The most distinctive residue of this site is a phenylalanine in a loop between helices, followed directly by a glutamate and an aspartate, so that an oily ring sits beside a patch of negative charge. It belongs to the target, a DUF2087 domain-containing protein from Bacillaceae. The binder is an antibody Fv. All structures and binding effects here are predicted by computer, not measured.

Target sequence: MPKKEKKRVIILLYISRKFQKNTYYTEKEVNEILKDVFEDFVMIRRYLIDYKFLNRNKEGTKYRVVNI

Starting binder: VH: QVQLVESGGGVVQPGRSLRLSCAASGFTFIVLSDHWVRQTPDRGLEWVAIITADGFFDFYADSVKGRFTISRDNYKNTLYLQMNSLRAEDTAVYFCARRVKRRGSKKSRYYWGQGTLVTVSS VL: DIQMTQSPSTLSASVGDRVTITCRASQSVDNYLAWYQQKPGKAPKLLIYKASNLETGVPSRFSGSGSGTEFTLTISGLQPDDFVTYYCLQYYDPRTFGQGTKVEIK

Computed backbone of the complex, before any changes:
Amino acid sequence: MPKKEKKRVIILLYISRKFQKNTYYTEKEVNEILKDVFEDFVMIRRYLIDYKFLNRNKEGTKYRVVNI
Amino acid sequence: QVQLVESGGGVVQPGRSLRLSCAASGFTFIVLSDHWVRQTPDRGLEWVAIITADGFFDFYADSVKGRFTISRDNYKNTLYLQMNSLRAEDTAVYFCARRVKRRGSKKSRYYWGQGTLVTVSS
Amino acid sequence: DIQMTQSPSTLSASVGDRVTITCRASQSVDNYLAWYQQKPGKAPKLLIYKASNLETGVPSRFSGSGSGTEFTLTISGLQPDDFVTYYCLQYYDPRTFGQGTKVEIK
């Protein structure tokens, strides 16, 4: 794993811990949590989904942290 | 006050590479993110690339994804745009921008460079 | 990919006029909409952020409104320096400019 990628994963893991396990969030609620971390919170939300720290349903109405 | 000065623009042939630099100065601000924005007379403004202050998260416009790379050197306080596989449609004035805030402030603002011209033609 | 459509592309007006510029998003951007002014040969200048908030140092003749998919920039009492180009920018996901509106002296 490239050094940049490894640090990216560590940071995303840290961010994912701001979400409670076994809790469903709306997209707006996810955005509100991420807003305090980054101005471009949708960019980070996409990273969290792509790296599988968050899952969402097909409709984008339910988000939850991935149990790992 | 933050000052941004771009360099590295010029005339290059299609398919070639070019690296733009943006030297930043200014000592009283916390950097939040760095940006490249380009402008053509016929297509207007395009937000090309974004990188977070820590250098680990980046995003690209679809038009440049896979060809351009944004990066930062925090020691040199310099932002870069590596442009590979250049096309005629990449001809534009390229601006760097830096989003900052003062310590203790909740409000951020952007500072902009003067722009540097990149011309891609045979 | 959120598309931003500005109208009109060109607007002719006189000093003192009140003008409006409209921006439509292909999907909701909530209130994450900014308006930029750009003078020839200069970097863009932020006027309005979060759809309606006036940036520090921007004259009060500039105002913004809207949410979701429809937004307007209003300039009340055009001044000579206002005959330049204006861009909307959505910054919800991630950042897309409209194509611009050139305001020209009649």

Binder residues are marked HC (heavy chain) or LC (light chain) and numbered sequentially along each chain; unmarked residues are the target's. Each mutant is compared with the parent, the best design so far, and its changes are dropped unless it takes over that role.

## HC Arg99

The first mutant changes HC arginine 99 to lysine. The arginine, in CDR-H3, lies against Glu39 and forms a salt bridge with it. With this change, binding would probably be untouched. Lysine loses the packing but keeps the bridge, which may suffice here, and the HC Gly55 backbone gains a hydrogen bond to Lys4.

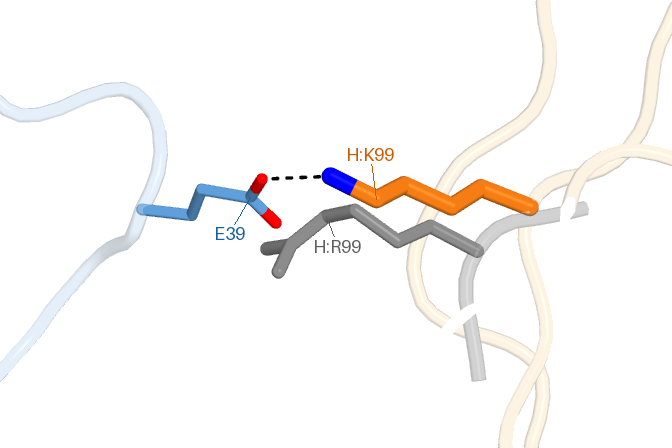
HC arginine 99 to lysine beside Glu39, with the old side chain gray, the new one orange and the target blue. In every panel, a dashed line is a polar contact in that particular model; the text goes by what most predictions agree on, which may be fewer bonds.

## HC Phe29

Next comes HC phenylalanine 29 to glycine, removing a CDR-H1 ring with no lasting target contact. The predicted bond is about as strong as the parent's. Glycine makes no contact either, so the position seems to lie outside the interface.

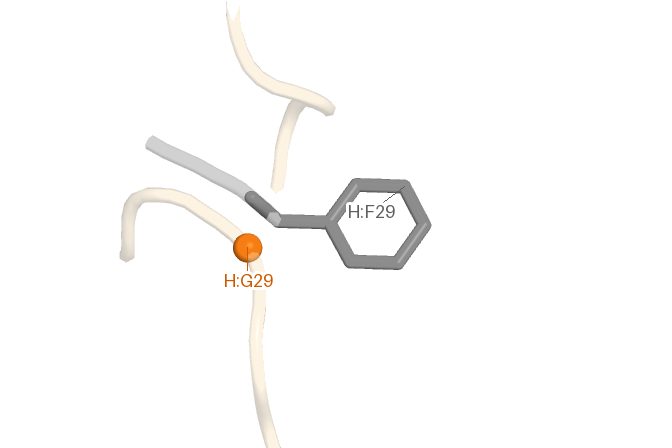
HC phenylalanine 29 to glycine, with no target residue near enough to draw.

## HC Ile50, HC Asp58 and LC Tyr92

This mutant combines HC isoleucine 50 to asparagine, HC aspartate 58 to arginine and LC tyrosine 92 to serine. The isoleucine grazes Asp40, the aspartate pairs with Lys4 and hydrogen-bonds to Tyr47, and the tyrosine bonds to Asn31 and touches Phe41. The modelled interface binds far worse, and no reliable pose emerges. Arginine near Lys4 and Arg8 could be repelled, and serine lacks tyrosine's reach, but the effects cannot be separated.

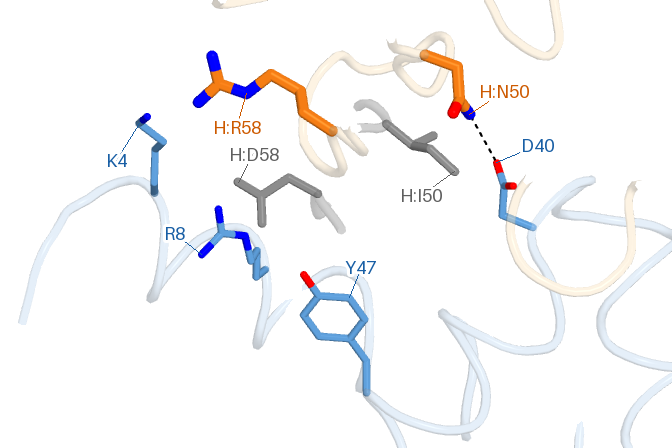
HC aspartate 58 to arginine and HC isoleucine 50 to asparagine, with Lys4, Arg8, Asp40 and Tyr47.

## HC Asp58

Changing HC aspartate 58 to glutamine removes the charge that pairs with Lys4, at a residue also bonded to Tyr47. Binding would probably stay much the same. Glutamine keeps the backbone hydrogen bond to Tyr47 and finds a new partner in Arg8, suggesting that the salt bridge is replaceable.

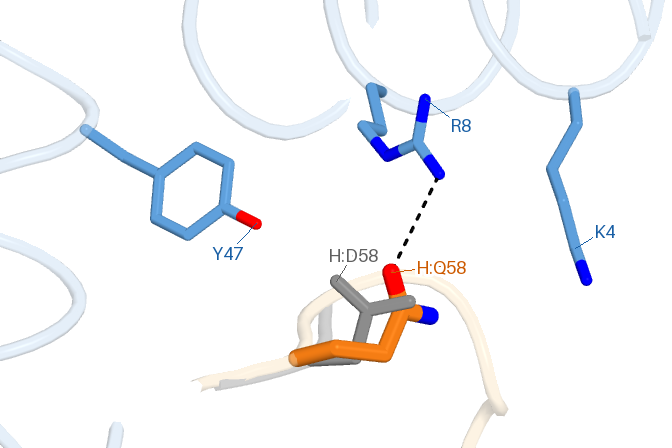
HC aspartate 58 to glutamine, with Lys4, Arg8 and Tyr47.

## HC Phe56

Here the change is HC phenylalanine 56 to leucine. The CDR-H2 ring rests against Lys4, Lys7 and Ile11, while its backbone hydrogen-bonds to Arg8. The predicted bond is stronger than the parent's, and this mutant becomes the parent.

Leucine keeps Lys7 and the backbone bond. HC Leu32 now lies against Glu39, while HC Arg99 loses its packing there. The contacts offer no clear explanation, though a compact side chain may let the loop settle better against the helix.

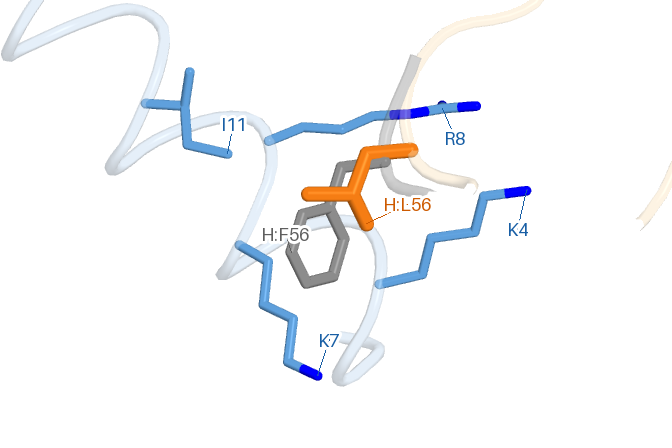
HC phenylalanine 56 to leucine, with Lys4, Lys7, Arg8 and Ile11.

## HC Leu32, HC Leu56 and LC Arg95

The changes are HC leucine 32 to tyrosine, HC leucine 56 to isoleucine and LC arginine 95 to aspartate. The old residues meet Glu39, Lys7 and Asp40, respectively, the last through a salt bridge. The modelled interface binds worse. Tyrosine still touches Glu39 and isoleucine adds packing with Arg8 and Ile11, but aspartate loses Asp40. Turning an attraction into a repulsion is a plausible cause, though it is not tested alone.

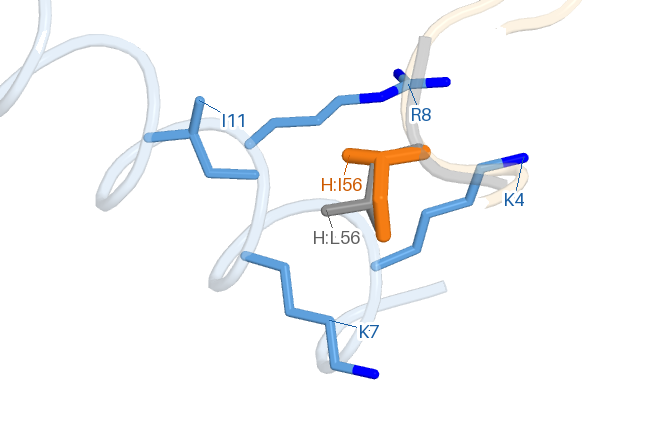
HC leucine 56 to isoleucine, with Lys4, Lys7, Arg8 and Ile11.

## LC Tyr92

This mutant takes LC tyrosine 92 to arginine. In the current parent, the CDR-L3 tyrosine hydrogen-bonds to Glu27 and Asn31 and leans on Val42. Binding would probably be compromised. Arginine forms a salt bridge with Glu27 but gives up Asn31 and Val42. A flexible charge pair apparently cannot replace a ring that offers both packing and hydrogen bonding.

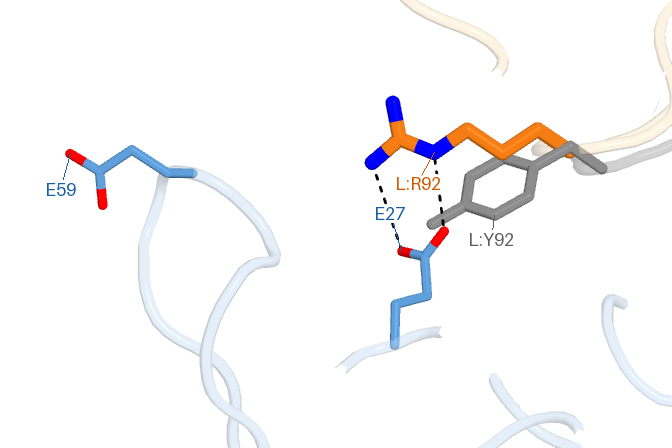
LC tyrosine 92 to arginine, with Glu27 and Glu59, the old binder laid onto the new pose.

## HC Thr52, HC Asp54 and HC Ser108

Now HC threonine 52 to glutamine joins HC aspartate 54 to asparagine and HC serine 108 to alanine. The threonine touches Phe38, the loop's distinctive ring; the aspartate skims Ile11; the serine has no steady partner. The computed bond is stronger than the parent's, and all three changes carry forward.

Glutamine keeps Phe38, reaches Met43 and hydrogen-bonds to Asp40, as suits a longer side chain with a polar tip. The asparagine brushes Ile11 and Phe38, and the alanine brushes Glu39. HC Arg99 also regains its packing against Glu39 as HC Leu32 draws back. Glutamine's contacts are the most visible gain, but credit belongs to the set.

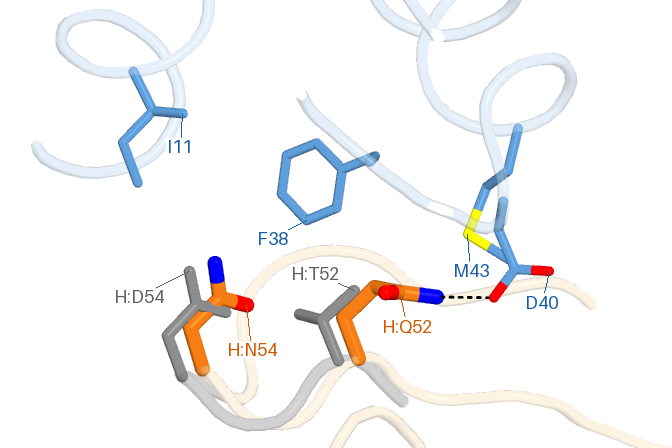
HC threonine 52 to glutamine and HC aspartate 54 to asparagine, with Ile11, Phe38, Asp40 and Met43.

## LC Arg95

The change LC arginine 95 to lysine retains the positive charge that pairs with Asp40. The modelled interface binds worse. The salt bridge survives, so the contacts alone do not account for this. Arginine's flat, forked tip may hold a carboxylate better than lysine's single amine.

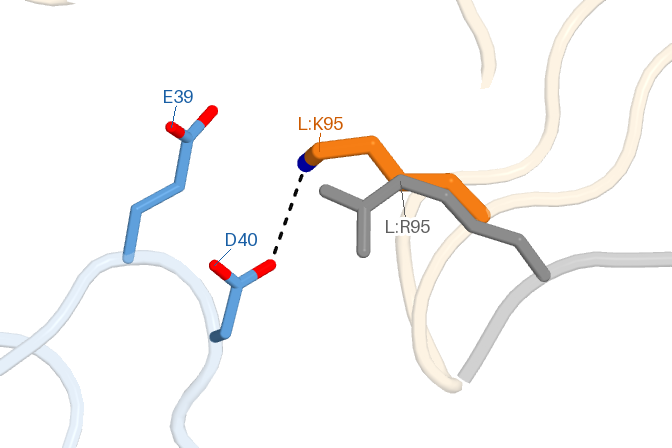
LC arginine 95 to lysine, with Glu39 and Asp40.

## HC Phe29, HC Asp34 and LC Tyr92

This mutant carries HC phenylalanine 29 to glycine, HC aspartate 34 to glutamate and LC tyrosine 92 to phenylalanine. Of the old residues, only the tyrosine steadily engages the target, at Glu27, Asn31 and Val42. Binding would probably be compromised. The new ring touches Phe41 but has no hydroxyl for hydrogen bonding. That loss may matter, although the HC changes, still out of contact, could act indirectly.

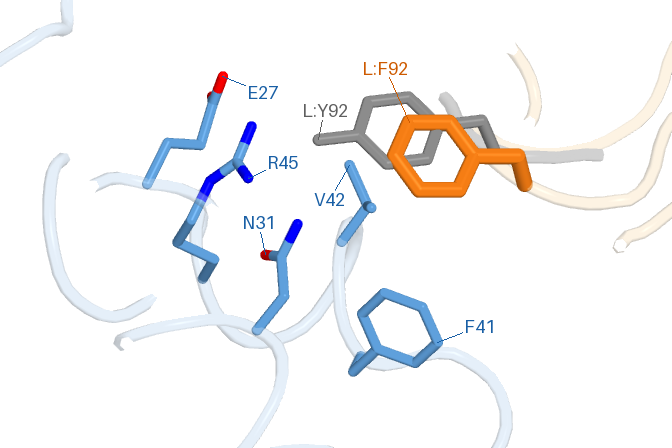
LC tyrosine 92 to phenylalanine, with Glu27, Asn31, Phe41, Val42 and Arg45.

## HC Leu56, HC Phe57 and LC Asp93

Here HC leucine 56 to phenylalanine accompanies HC phenylalanine 57 to asparagine and LC aspartate 93 to lysine. The leucine lies along Lys4, Lys7 and Arg8. The phenylalanine nestles among Arg8, Ile11, Leu12, Phe38, Ile44 and Tyr47, and the aspartate touches Val42 and pairs with Arg46.

The predicted bond is far weaker than the parent's, with no dependable placement of the binder. The mutant undoes an earlier gain, puts an amide in an oily pocket and sets a positive charge near Arg46; any of these could contribute.

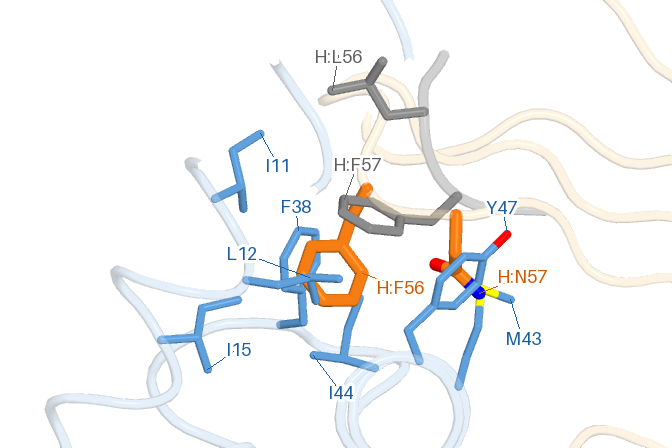
HC leucine 56 to phenylalanine and HC phenylalanine 57 to asparagine, laid onto the parent's pose, with Ile11, Leu12, Phe38, Ile44 and Tyr47.

## HC Arg99 in the current parent

The change HC arginine 99 to lysine returns, with the arginine again lying against Glu39 and salt-bridged to it. This time the modelled interface binds worse. As before, lysine keeps only the bridge, but now LC Tyr92 also loses Val42. A substitution's cost evidently can depend on the rest of the design.

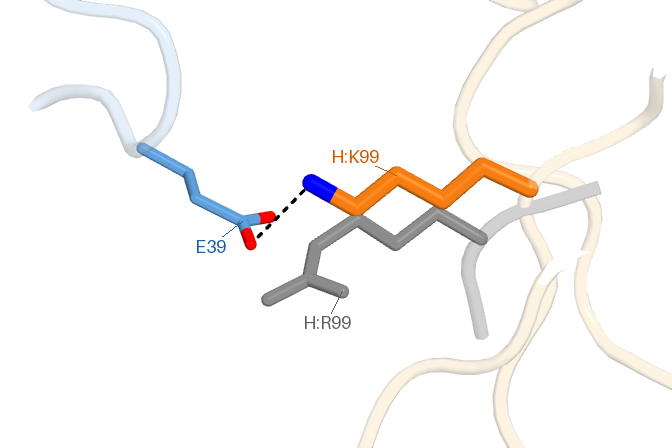
HC arginine 99 to lysine, with Glu39.

## HC Phe57

Changing HC phenylalanine 57 to tyrosine adds a hydroxyl to the ring enclosed by Leu12, Phe38, Ile44 and their neighbors. Binding would probably be severely compromised, and the complex cannot be modelled with confidence. The pocket seems to have little room or tolerance for a polar group, which must shed its water to enter.

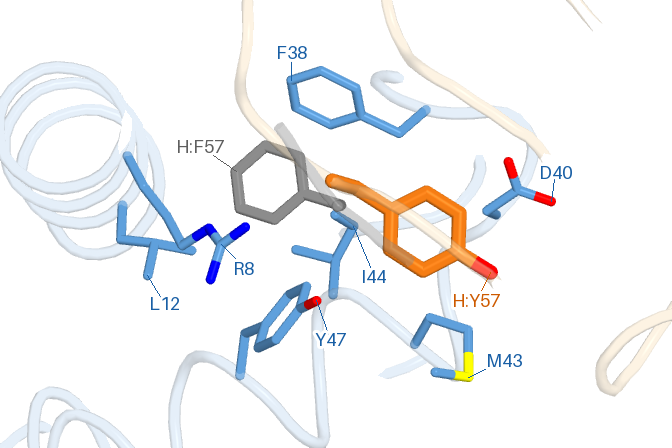
HC phenylalanine 57 to tyrosine, with Arg8, Leu12, Phe38, Ile44 and Tyr47.

## HC Leu56

Next is HC leucine 56 to methionine, where the leucine rests along Lys4, Lys7 and Arg8. The computed bond is weaker than the parent's. Methionine keeps Lys4 and the backbone bond to Arg8, but trades packing with Lys7 and Arg8 for Ile11. Leucine's compact, branched shape may fit this surface better than either a flexible chain or a ring.

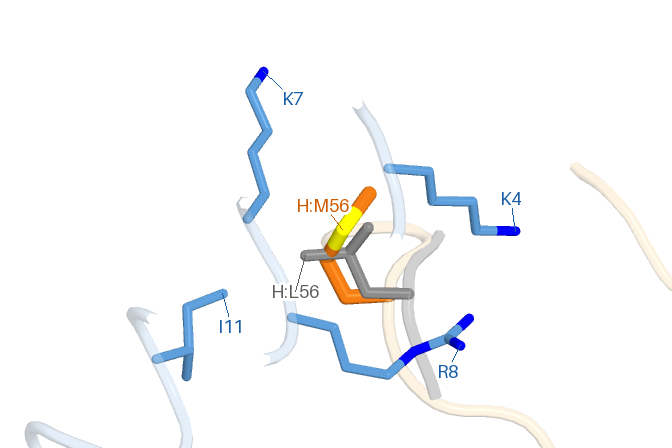
HC leucine 56 to methionine, with Lys4, Lys7, Arg8 and Ile11.

## HC Phe57 again

The change HC phenylalanine 57 to aspartate puts a small acid where the ring meets Arg8 and the pocket's hydrophobic lining. The modelled interface binds far worse, and no trustworthy pose is found. Although Arg8 is nearby, aspartate would likely leave the pocket underfilled and bury a charge. Like tyrosine, it brings polarity to a place that seems to reject it.

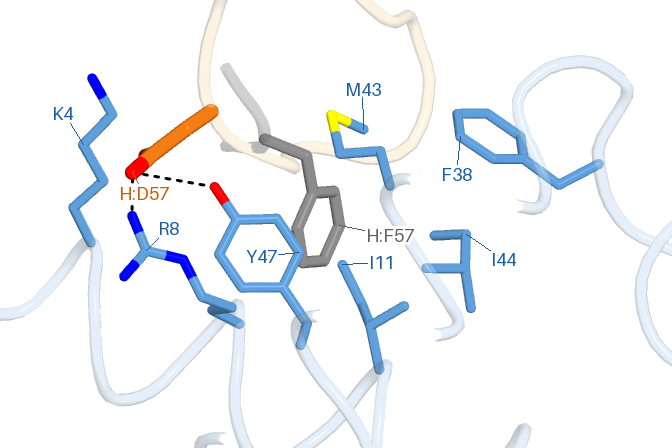
HC phenylalanine 57 to aspartate, with Arg8, Ile11, Phe38, Ile44 and Tyr47.

## HC Leu32

This mutant changes HC leucine 32 to arginine, at a position that now only grazes Glu39. Binding would probably be essentially untouched. Arginine also just grazes the glutamate and forms no salt bridge; being near an opposite charge is apparently not enough.

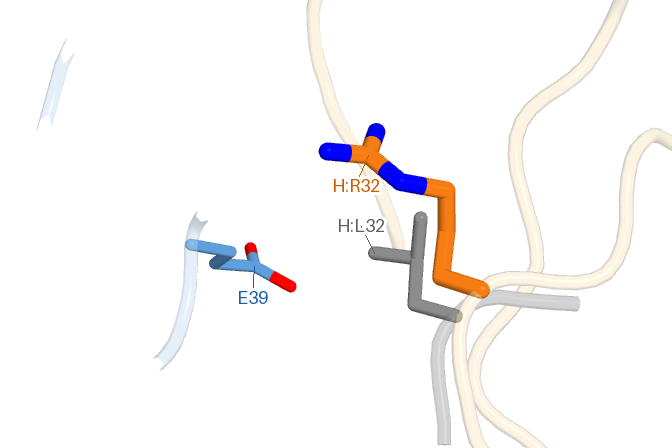
HC leucine 32 to arginine, with Glu39.

## LC Tyr92, LC Asp93 and LC Arg95

CDR-L3 receives LC tyrosine 92 to methionine, LC aspartate 93 to leucine and LC arginine 95 to methionine. The old residues bond to Glu27 and Asn31, to Arg46, and to Asp40, respectively. The predicted bond is far weaker than the parent's.

LC Met92 and LC Leu93 both touch Val42, and the leucine adds Met43, but all those polar links vanish. HC Phe57 also loses Phe38. Hydrophobic contact seems a poor substitute for this loop's polar partnerships taken together.

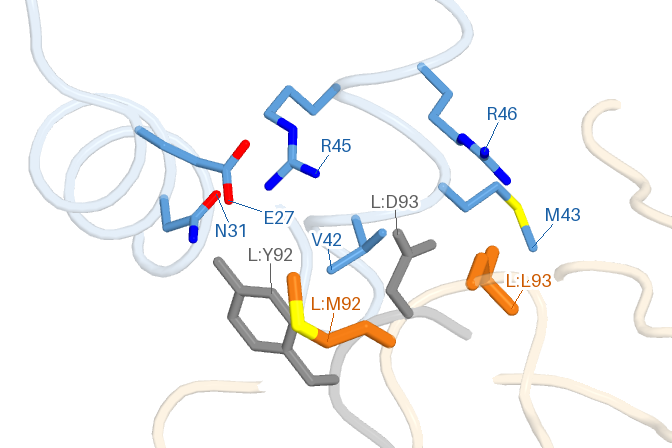
LC tyrosine 92 to methionine and LC aspartate 93 to leucine, with Glu27, Asn31, Val42, Met43 and Arg46.

## HC Phe59

Here the change is HC phenylalanine 59 to valine. In this parent the CDR-H2 ring makes only glancing contact with Met43 and Arg46. The modelled interface binds better, and the change is kept. Valine sits against Met43, while LC Tyr92 gains Phe41 and gives up its bond to Glu27. The smaller side chain may allow a closer fit.

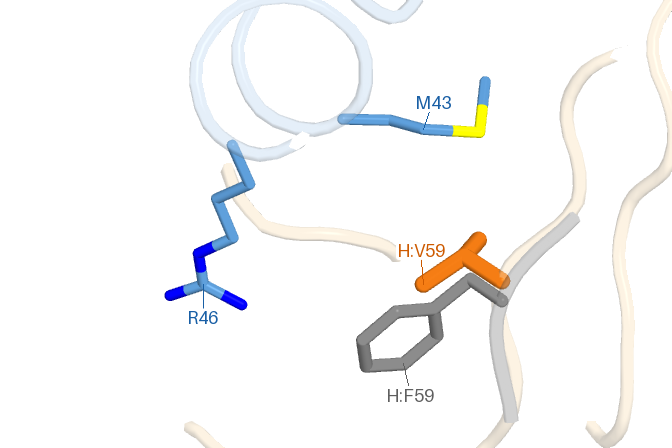
HC phenylalanine 59 to valine, with Met43 and Arg46.

## What the target wants

That last mutant is the best design overall, predicted to bind far better than the start, with a confidently modelled interface. Its new residues are HC Gln52, HC Asn54, HC Leu56, HC Val59 and HC Ala108.

Final binder: VH: QVQLVESGGGVVQPGRSLRLSCAASGFTFIVLSDHWVRQTPDRGLEWVAIIQANGLFDVYADSVKGRFTISRDNYKNTLYLQMNSLRAEDTAVYFCARRVKRRGSKKARYYWGQGTLVTVSS VL: DIQMTQSPSTLSASVGDRVTITCRASQSVDNYLAWYQQKPGKAPKLLIYKASNLETGVPSRFSGSGSGTEFTLTISGLQPDDFVTYYCLQYYDPRTFGQGTKVEIK

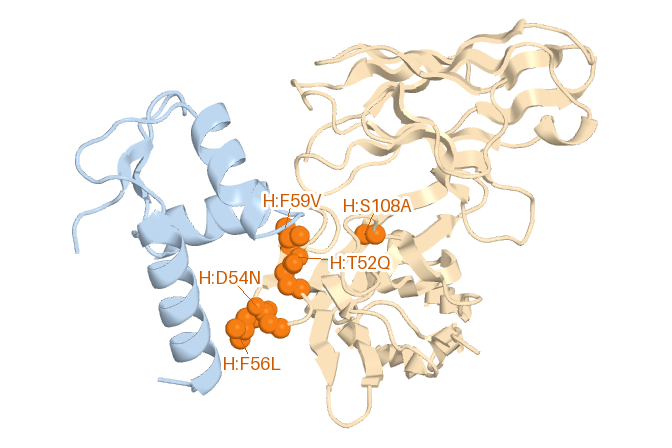
The final complex, with the target pale blue, the binder pale orange and the changed side chains as orange spheres.

The predictions favor an interface anchored by HC Phe57, an unadorned aromatic ring in the pocket around Phe38. Beside it they favor compact hydrophobic residues: leucine at HC 56 along the basic helix and valine at HC 59 against Met43. HC 58 accepts aspartate or glutamine, each bonding to Tyr47 through its backbone. Glutamine at HC 52 spans Phe38, Asp40 and Met43, though it is tested only with other changes.

Around this core, the predictions favor arginine at HC 99 and LC 95 for Glu39 and Asp40, and tyrosine at LC 92 to bond with Asn31 while resting on Phe41 and Val42. LC Asp93, opposite Arg46, is replaced only in combinations, both predicted to bind far worse. They argue against polar groups at HC 57, lysine in place of either arginine, and stripping CDR-L3 of its polar side chains.